# Interface edits in a minibinder against adenylate kinase

The target was adenylate kinase from Solirubrobacter.

Target sequence: MFELADKALGSGPMSMRVLMLAPPGGGKGTQGTRLARTLGVEHISSGDLLRAAVAEDTPLGREVDGYLKRGELAPDAIVTEAIRPILATRENYVLDGFPRKLSQTEGVDFDVVVYLDVPDEVVTRRLLGRGRADDRPEVIAERLRHYAADTEPLVDYYQQRGVLLRVDGDRPEDEIAAELAEKLAAKA

Starting binder sequence: MSAEEIKKLSLEERERELEKKFEELQKEYRKEKRSGGELSEKFEEAFYKFLIAAILYYDKEDEEFD

Co-folded model of the target and the binder:
């Protein structure tokens, strides 16, 4: 039975779907890349998923018809409908940037959700220190307010589902990466 | 606005362009439903433009927020 050999080599409960959550300046891209390398899985962004949706040239218009008909639609619901089928084809990854708010969670499940917990004053200092023209204090404050409004319900959602791993993100990168590697290896 | 023009925009400007593309998508949808319900090449074109704007917005956000 050749199917049994194939099943033994790569099927079953070997999925590891990880979501990274962090405030702006919180290091989710850096830590996501490092964790993906440690776990031997791909690191995926929401942009990567959308590029895949465009490349597959699926009849997405029919899938979003119900949302457009109801007239309640926000842009993020359309993005969600484009992303969900692409993400459903993958079982092993570290994902960054989607979902970004509670309304995007339907039909999207993870084995672990990592939340890098960094105080607002720390991320503000990091962003001001990098010297980009857009990193003015009032712009940063607004971004943090938007992030908090979108992310607090999302963190609560994953906490209630028992998959949230809160990690102190106000530490050197190597210490954070070592903790993530240790804790995610324990969940495998 | 073209993808190359959007690439020159700030994060906030890209967000406004994404919203504009969404409004254009809704406009095409409403025209198609008034005229008999089949989704046209124009609707699909508006949908692809919306997705491109979304990609460019999220790429910029990742770049700025890492």
């Amino acid at each position: 039975m050749f199917e049994l050999a194939d099943k033994a080599l790569g099927s079953g409960p070997m999925s590891m779907r990880v979501l990274m959550l962090a405030p702006p300046g919180g290091g989710k891209g850096t830590q996501g890349t490092r964790l993906a390398r440690t776990l031997g899985v791909e690191h995926i962004s929401s942009g990567d998923l959308l590029r895949a949706a465009v490349a597959e040239d699926t009849p997405l218009g029919r899938e979003v018809d119900g949302y457009l008909k109801r007239g309640e639609l926000a842009p993020d619901a359309i993005v969600t409908e484009a992303i969900r089928p692409i993400l459903a084809t993958r079982e092993n990854y570290v994902l960054d940037g989607f979902p970004r708010k509670l309304s995007q969670t339907e039909g999207v499940d993870f084995d672990v959700v990592v939340y890098l917990d960094v105080p607002d004053e720390v991320v503000t200092r990091r962003l001001l220190g990098r010297g980009r023209a857009d990193d003015r204090p009032e712009v940063i404050a607004e971004r943090l307010r938007h992030y908090a409004a979108d992310t607090e319900p999302l963190v609560d959602y994953y906490q209630q589902r028992g998959v949230l791993l809160r990690v102190d993100g106000d530490r050197p990168e190597d210490e954070i990466a070592a903790e993530l590697a240790e804790k995610l290896a324990a969940k495998a | 606005m073209s993808a190359e023009e959007i690439k020159k925009l700030s994060l906030e400007e890209r967000e406004r362009e994404l919203e504009k593309k969404f409004e254009e998508l809704q406009k095409e949808y409403r025209k198609e439903k008034r005229s008999g319900g089949e989704l046209s090449e124009k609707f699909e074109e508006a949908f692809y433009k919306f997705l491109i704007a979304a990609i460019l917005y999220y790429d910029k956000e990742d770049e700025e927020f890492d």

All structures and outcomes described here came from computed predictions rather than measurements.

## Step 1: Y58Q+D62Y

In binder helix 3, Y58 lay against target L50, V79 and R100, and D62 sat near the like-charged target D96. Compared with the starting design, Y58Q+D62Y was predicted to reduce affinity sharply and was dropped. The variant could not be placed reliably, so either the lost ring or the added bulk may have been responsible.

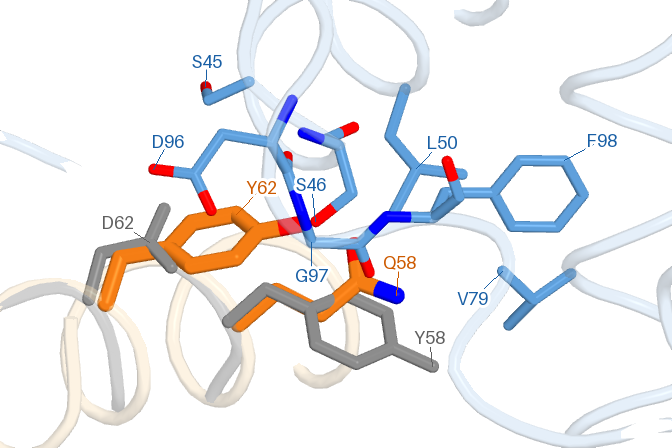
Y58Q+D62Y overlaid on the earlier pose, with old side chains gray, new ones orange and target residues, including L50, V79 and D96, blue. Each close-up shows one of several predicted models, with close polar atoms joined by dashes; the description keeps to bonds found in a majority of the models.

## Step 2: F47M+D59N

In helix 3, F47 touched target L60 and I78, while D59 formed a salt bridge with target R51. Carrying both edits, the binder was expected to bind about as before, and the starting design remained the running best. M47 kept only target L60, and N59 hydrogen-bonded to target R51, perhaps standing in for the charge pair.

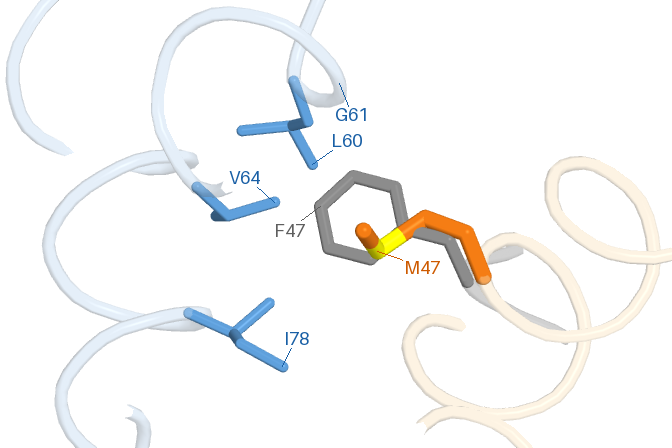
F47M beside target L60, G61, V64 and I78.

## Step 3: F47Y+F65S

F47 contacted target L60 and I78. Near the binder's C-terminus, F65 rested on target P24 and R143 and made a backbone hydrogen bond with target G25. The prediction was that F47Y+F65S strengthened binding, making this the running best.

Y47 retained both partners, while S65 gave up the ring contacts and bonded through its backbone to target G25 and G26. A small residue may suit this glycine-rich loop, although neither edit was tested alone.

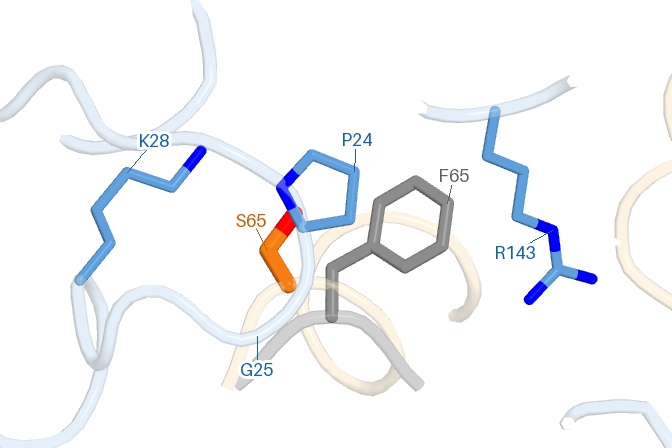
F65S near target P24, G25, K28 and R143.

## Step 4: Y48R+E61L

In helix 3, Y48 leaned on target V54, and E61 packed against target R100 and formed a salt bridge with it. Once Y48R+E61L was introduced, the modelled interaction strengthened, and both edits were carried forward. R48 formed a salt bridge with target D57, and L61 kept the packing on target R100. The new charge pair plausibly helped, but its share could not be separated.

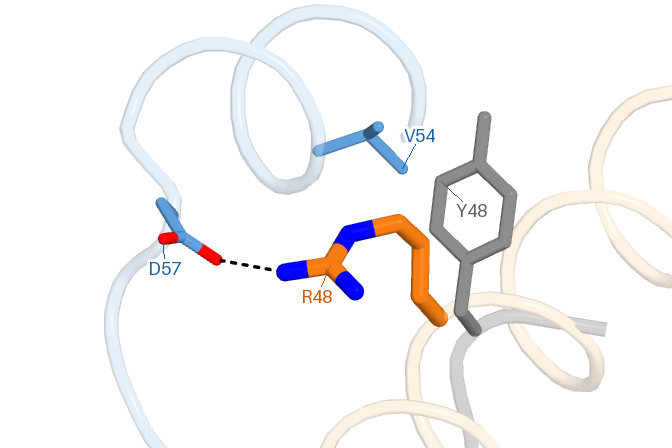
Y48R with target V54 and D57.

## Step 5: R30E+Y47F

R30, in helix 2, grazed target L68, and Y47 touched target L60 and I78. With R30E+Y47F, the predicted interaction was severely undermined, and the pair was discarded. E30 made no lasting contact, while F47 added target G61 and V64. The contacts did not explain the loss, which might have reflected the charge reversal or the missing hydroxyl.

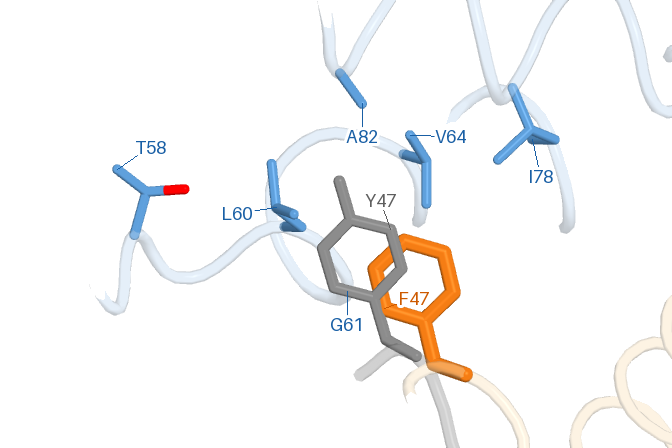
Y47F among target L60, G61, V64 and I78.

## Step 6: D66H

The binder's terminal D66 sat against target G29 and hydrogen-bonded to its backbone. Compared with the running best, D66H was predicted to reduce affinity and was not kept. H66 instead made a backbone hydrogen bond to target R130. Glycine-rich loops often cradle anions with their backbone amides, which probably favored aspartate here.

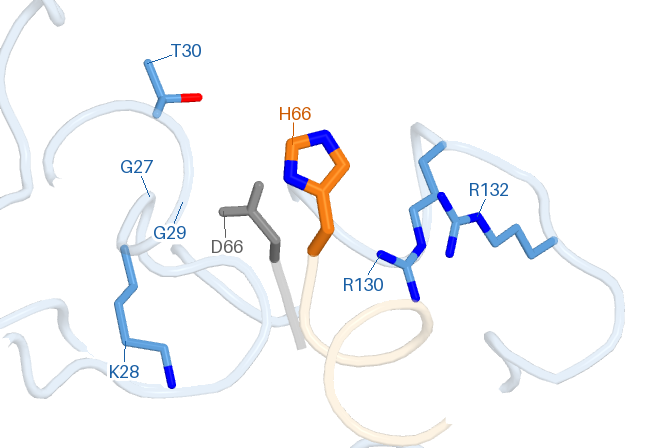
D66H near target G29, T30 and R130.

## Step 7: E44I

E44, in helix 3, had no persistent target contact. With E44I, the binder was expected to bind less readily, so glutamate stayed. I44 also found no steady partner, leaving the decline unexplained by contacts.

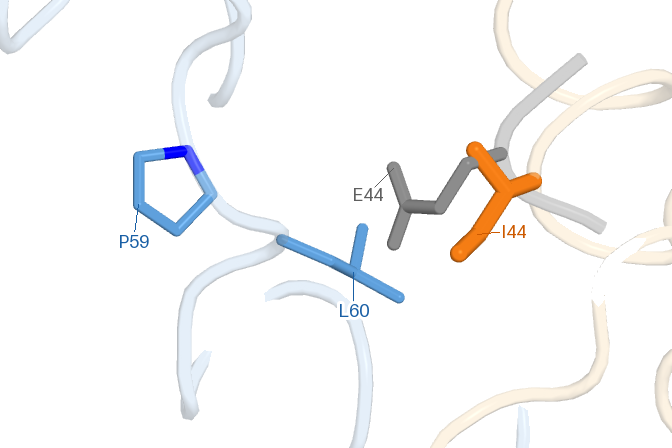
E44I with target P59 and L60.

## Step 8: L11Y+R48A

L11, in helix 2, brushed target D134 and R143, while R48 paired with target D57. The computed result was that L11Y+R48A weakened binding, and the running best stood. Y11 reached target V139 and R143, but A48 lost touch with the target. The added packing may have been too little to offset the missing salt bridge.

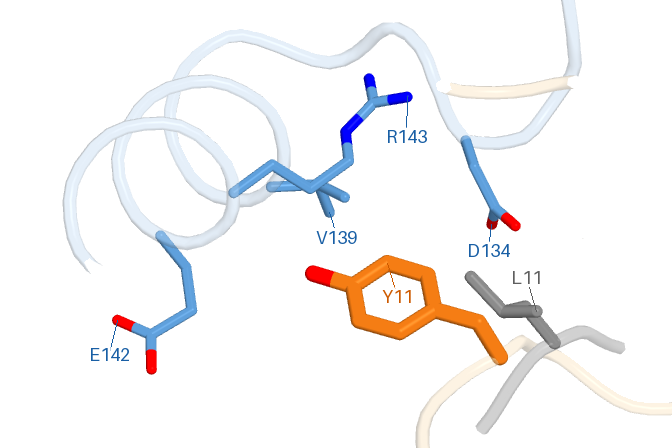
L11Y near target D134, V139 and R143.

## Step 9: E44V+D59Y

E44 lacked a steady partner, whereas D59 paired with target R51. Once E44V+D59Y was introduced, the modelled interaction weakened greatly, and neither edit was retained. V44 remained unengaged. Y59 packed against target G47, D48 and R51 and hydrogen-bonded to each. These contacts may not have replaced the salt bridge, though step 7 suggested that losing E44 also carried a cost.

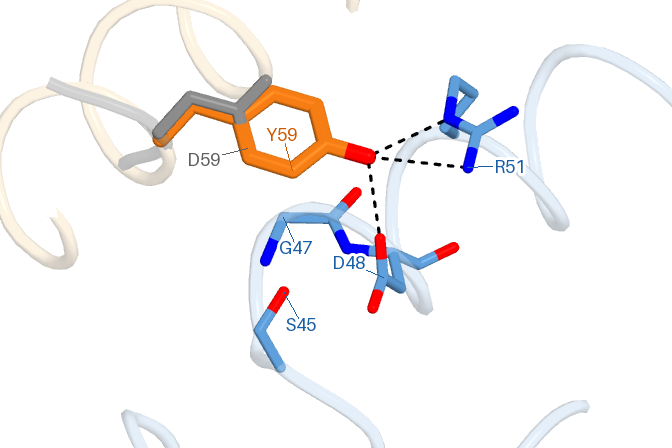
D59Y beside target G47, D48 and R51.

## Step 10: E23Q+E64D

E23, in helix 2, made no stable contact. E64, late in helix 3, had a backbone hydrogen bond to target R130 and a salt bridge with target R143, and lay against the like-charged target D134. The predicted interaction was essentially undisturbed by E23Q+E64D, which was not adopted. D64 formed a salt bridge with target R132 instead, suggesting that this arginine cluster could accommodate either acid.

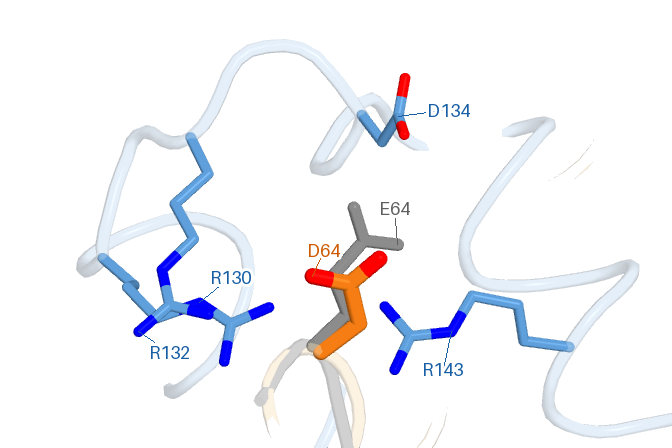
E64D among target R130, R132, D134 and R143.

## Step 11: D59R+D66Y

D59 paired with target R51, and D66 bonded to the backbone of target G29. Against the running best, D59R+D66Y was predicted to reduce affinity substantially and was rejected. No dependable pose emerged. Repulsion from target R51 and loss of the acidic side chain at the loop were both plausible causes.

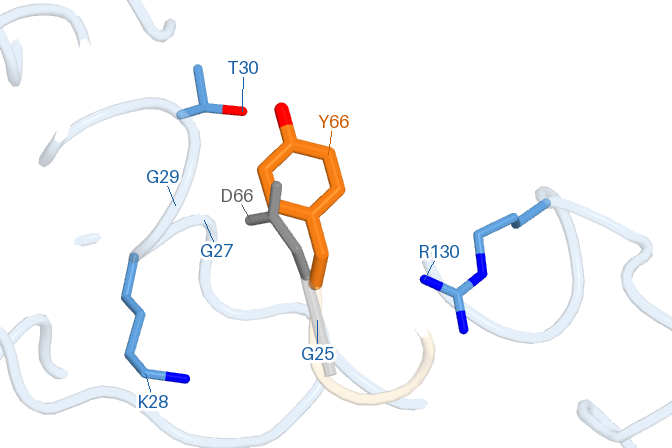
D66Y overlaid on the earlier pose, near target G27, G29 and T30.

## Step 12: Y47F+R48Y

Y47 touched target L60 and I78, and R48 paired with target D57. With both starting residues restored, the binder was expected to bind far less readily, so the running best held. F47 added target V64, while Y48 traded the salt bridge for packing on target V54. Together with steps 5 and 8, this suggested a preference for Y47 and R48 without isolating either.

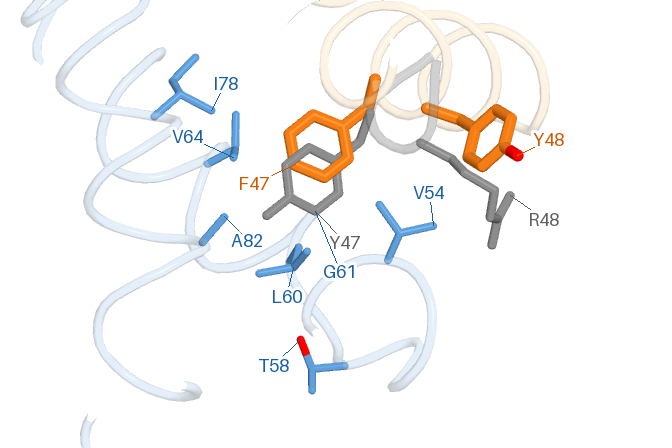
Y47F+R48Y near target V54, L60, V64 and I78.

## Step 13: D59L+E64K

D59 and E64 formed salt bridges with target R51 and R143, respectively. The prediction was that D59L+E64K weakened binding markedly, and it was set aside. L59 only skimmed target G47 and R51, and K64 paired with target D96. Binder S65 and D66 lost their hydrogen bonds to target G25 and G29, so removing the acids may also have unsettled the binder's tail.

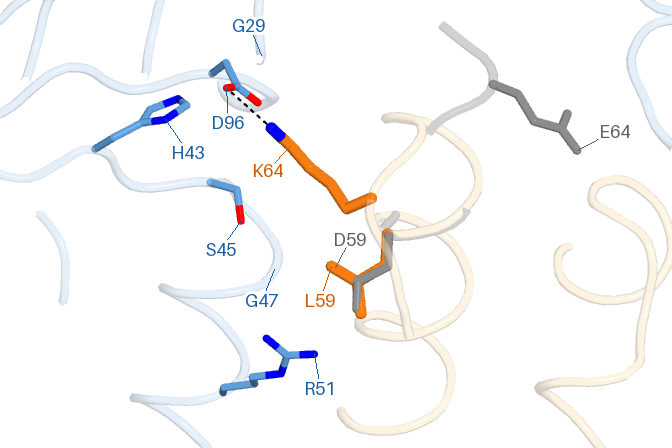
D59L+E64K near target G47, R51 and D96, with the old binder overlaid on the new pose.

## Step 14: I55A

I55, in helix 3, rested against target L50 and R51. Once I55A was introduced, the modelled interaction strengthened, giving a new running best. A55 touched target G47 and L50. Binder R48 and I52 gained contact with target V54, and binder L51 with target A82, although Y47 left target I78 and L61 left target R100. The smaller side chain probably let this part of the helix settle closer.

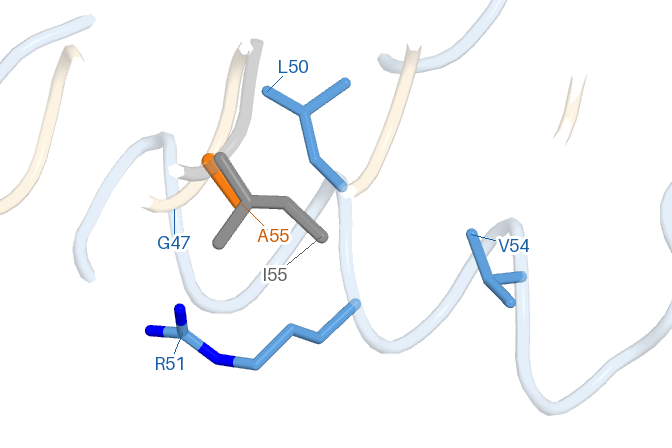
I55A beside target G47, L50, R51 and V54.

## Step 15: Y29T+E64D

Y29, in helix 2, hydrogen-bonded to target D65 and lay across target D65, L68 and K69. E64 made backbone hydrogen bonds to target R130 and R143. Y29T+E64D left the predicted interaction largely undisturbed and was not carried forward. T29 kept only target L68, while D64 again paired with target R132. Either the tyrosine contacts mattered little or the edits offset each other.

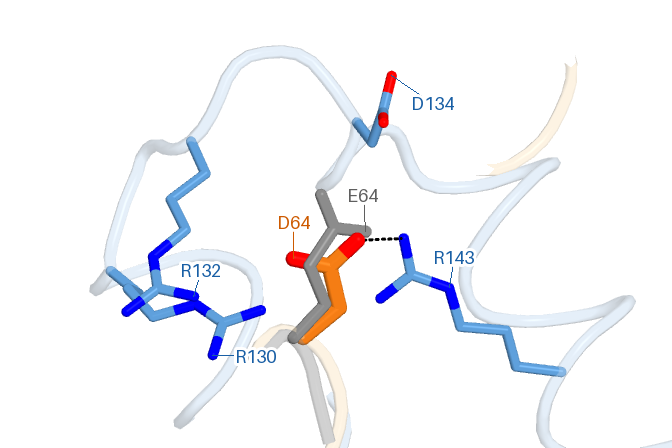
E64D with target R130, R132, D134 and R143.

## Step 16: Q26H+E63Y

Q26, in helix 2, lightly touched target L68 and G71 to L73, while E63, in helix 3, made a backbone hydrogen bond to target R132. Compared with the running best, Q26H+E63Y was predicted to roughly preserve affinity and was not adopted. H26 stayed marginal. Y63 added packing and another hydrogen bond to target R132, perhaps only compensating for the lost negative charge.

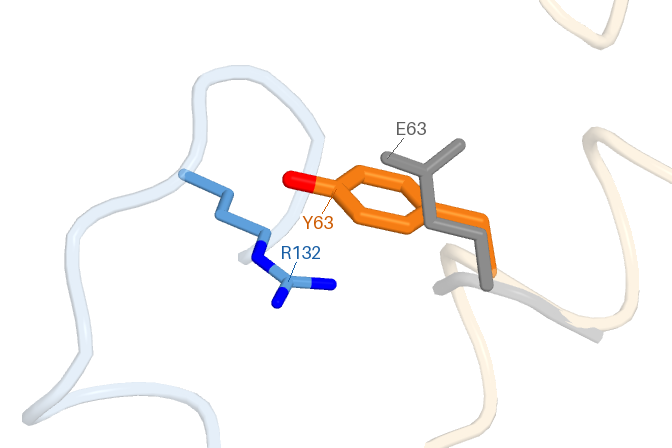
E63Y beside target R132.

## Final design: F47Y+Y48R+I55A+E61L+F65S

The overall best combined the edits of steps 3, 4 and 14. Its interface was confidently modelled, and it was predicted to bind far better than the starting design.

Final binder sequence: MSAEEIKKLSLEERERELEKKFEELQKEYRKEKRSGGELSEKFEEAYRKFLIAAALYYDKLDEESD

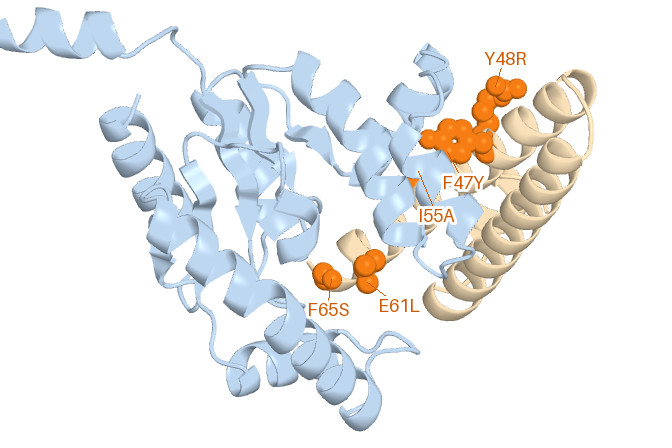
The final complex, with the target pale blue, the binder pale orange and side chains that differ from the start as orange spheres.

## What the target favored

The predictions favored a hydrophobic binder face flanked by complementary charges. Binder F22 and F50 covered the patch around target P75 and I78, F43 and Y47 met target L60, L51 and I52 met target V54, and Y58 lay on target V79 and R100. Most of these positions were never varied. The clearest preference on this face was for a small side chain at binder position 55.

Among polar positions, the favored designs had R48 opposite target D57, D59 opposite target R51, an acid at position 64 near the target's arginine cluster, and S65 and D66 at its glycine-rich loop. Asparagine appeared tolerable at position 59. Apart from D66, these preferences rested on paired edits.

The predictions argued against replacing binder D66 or making E44 hydrophobic and, less directly, against removing Y47, R48 or Y58 or placing bulky or positive side chains at position 59. Extra contacts alone were a poor guide to predicted affinity.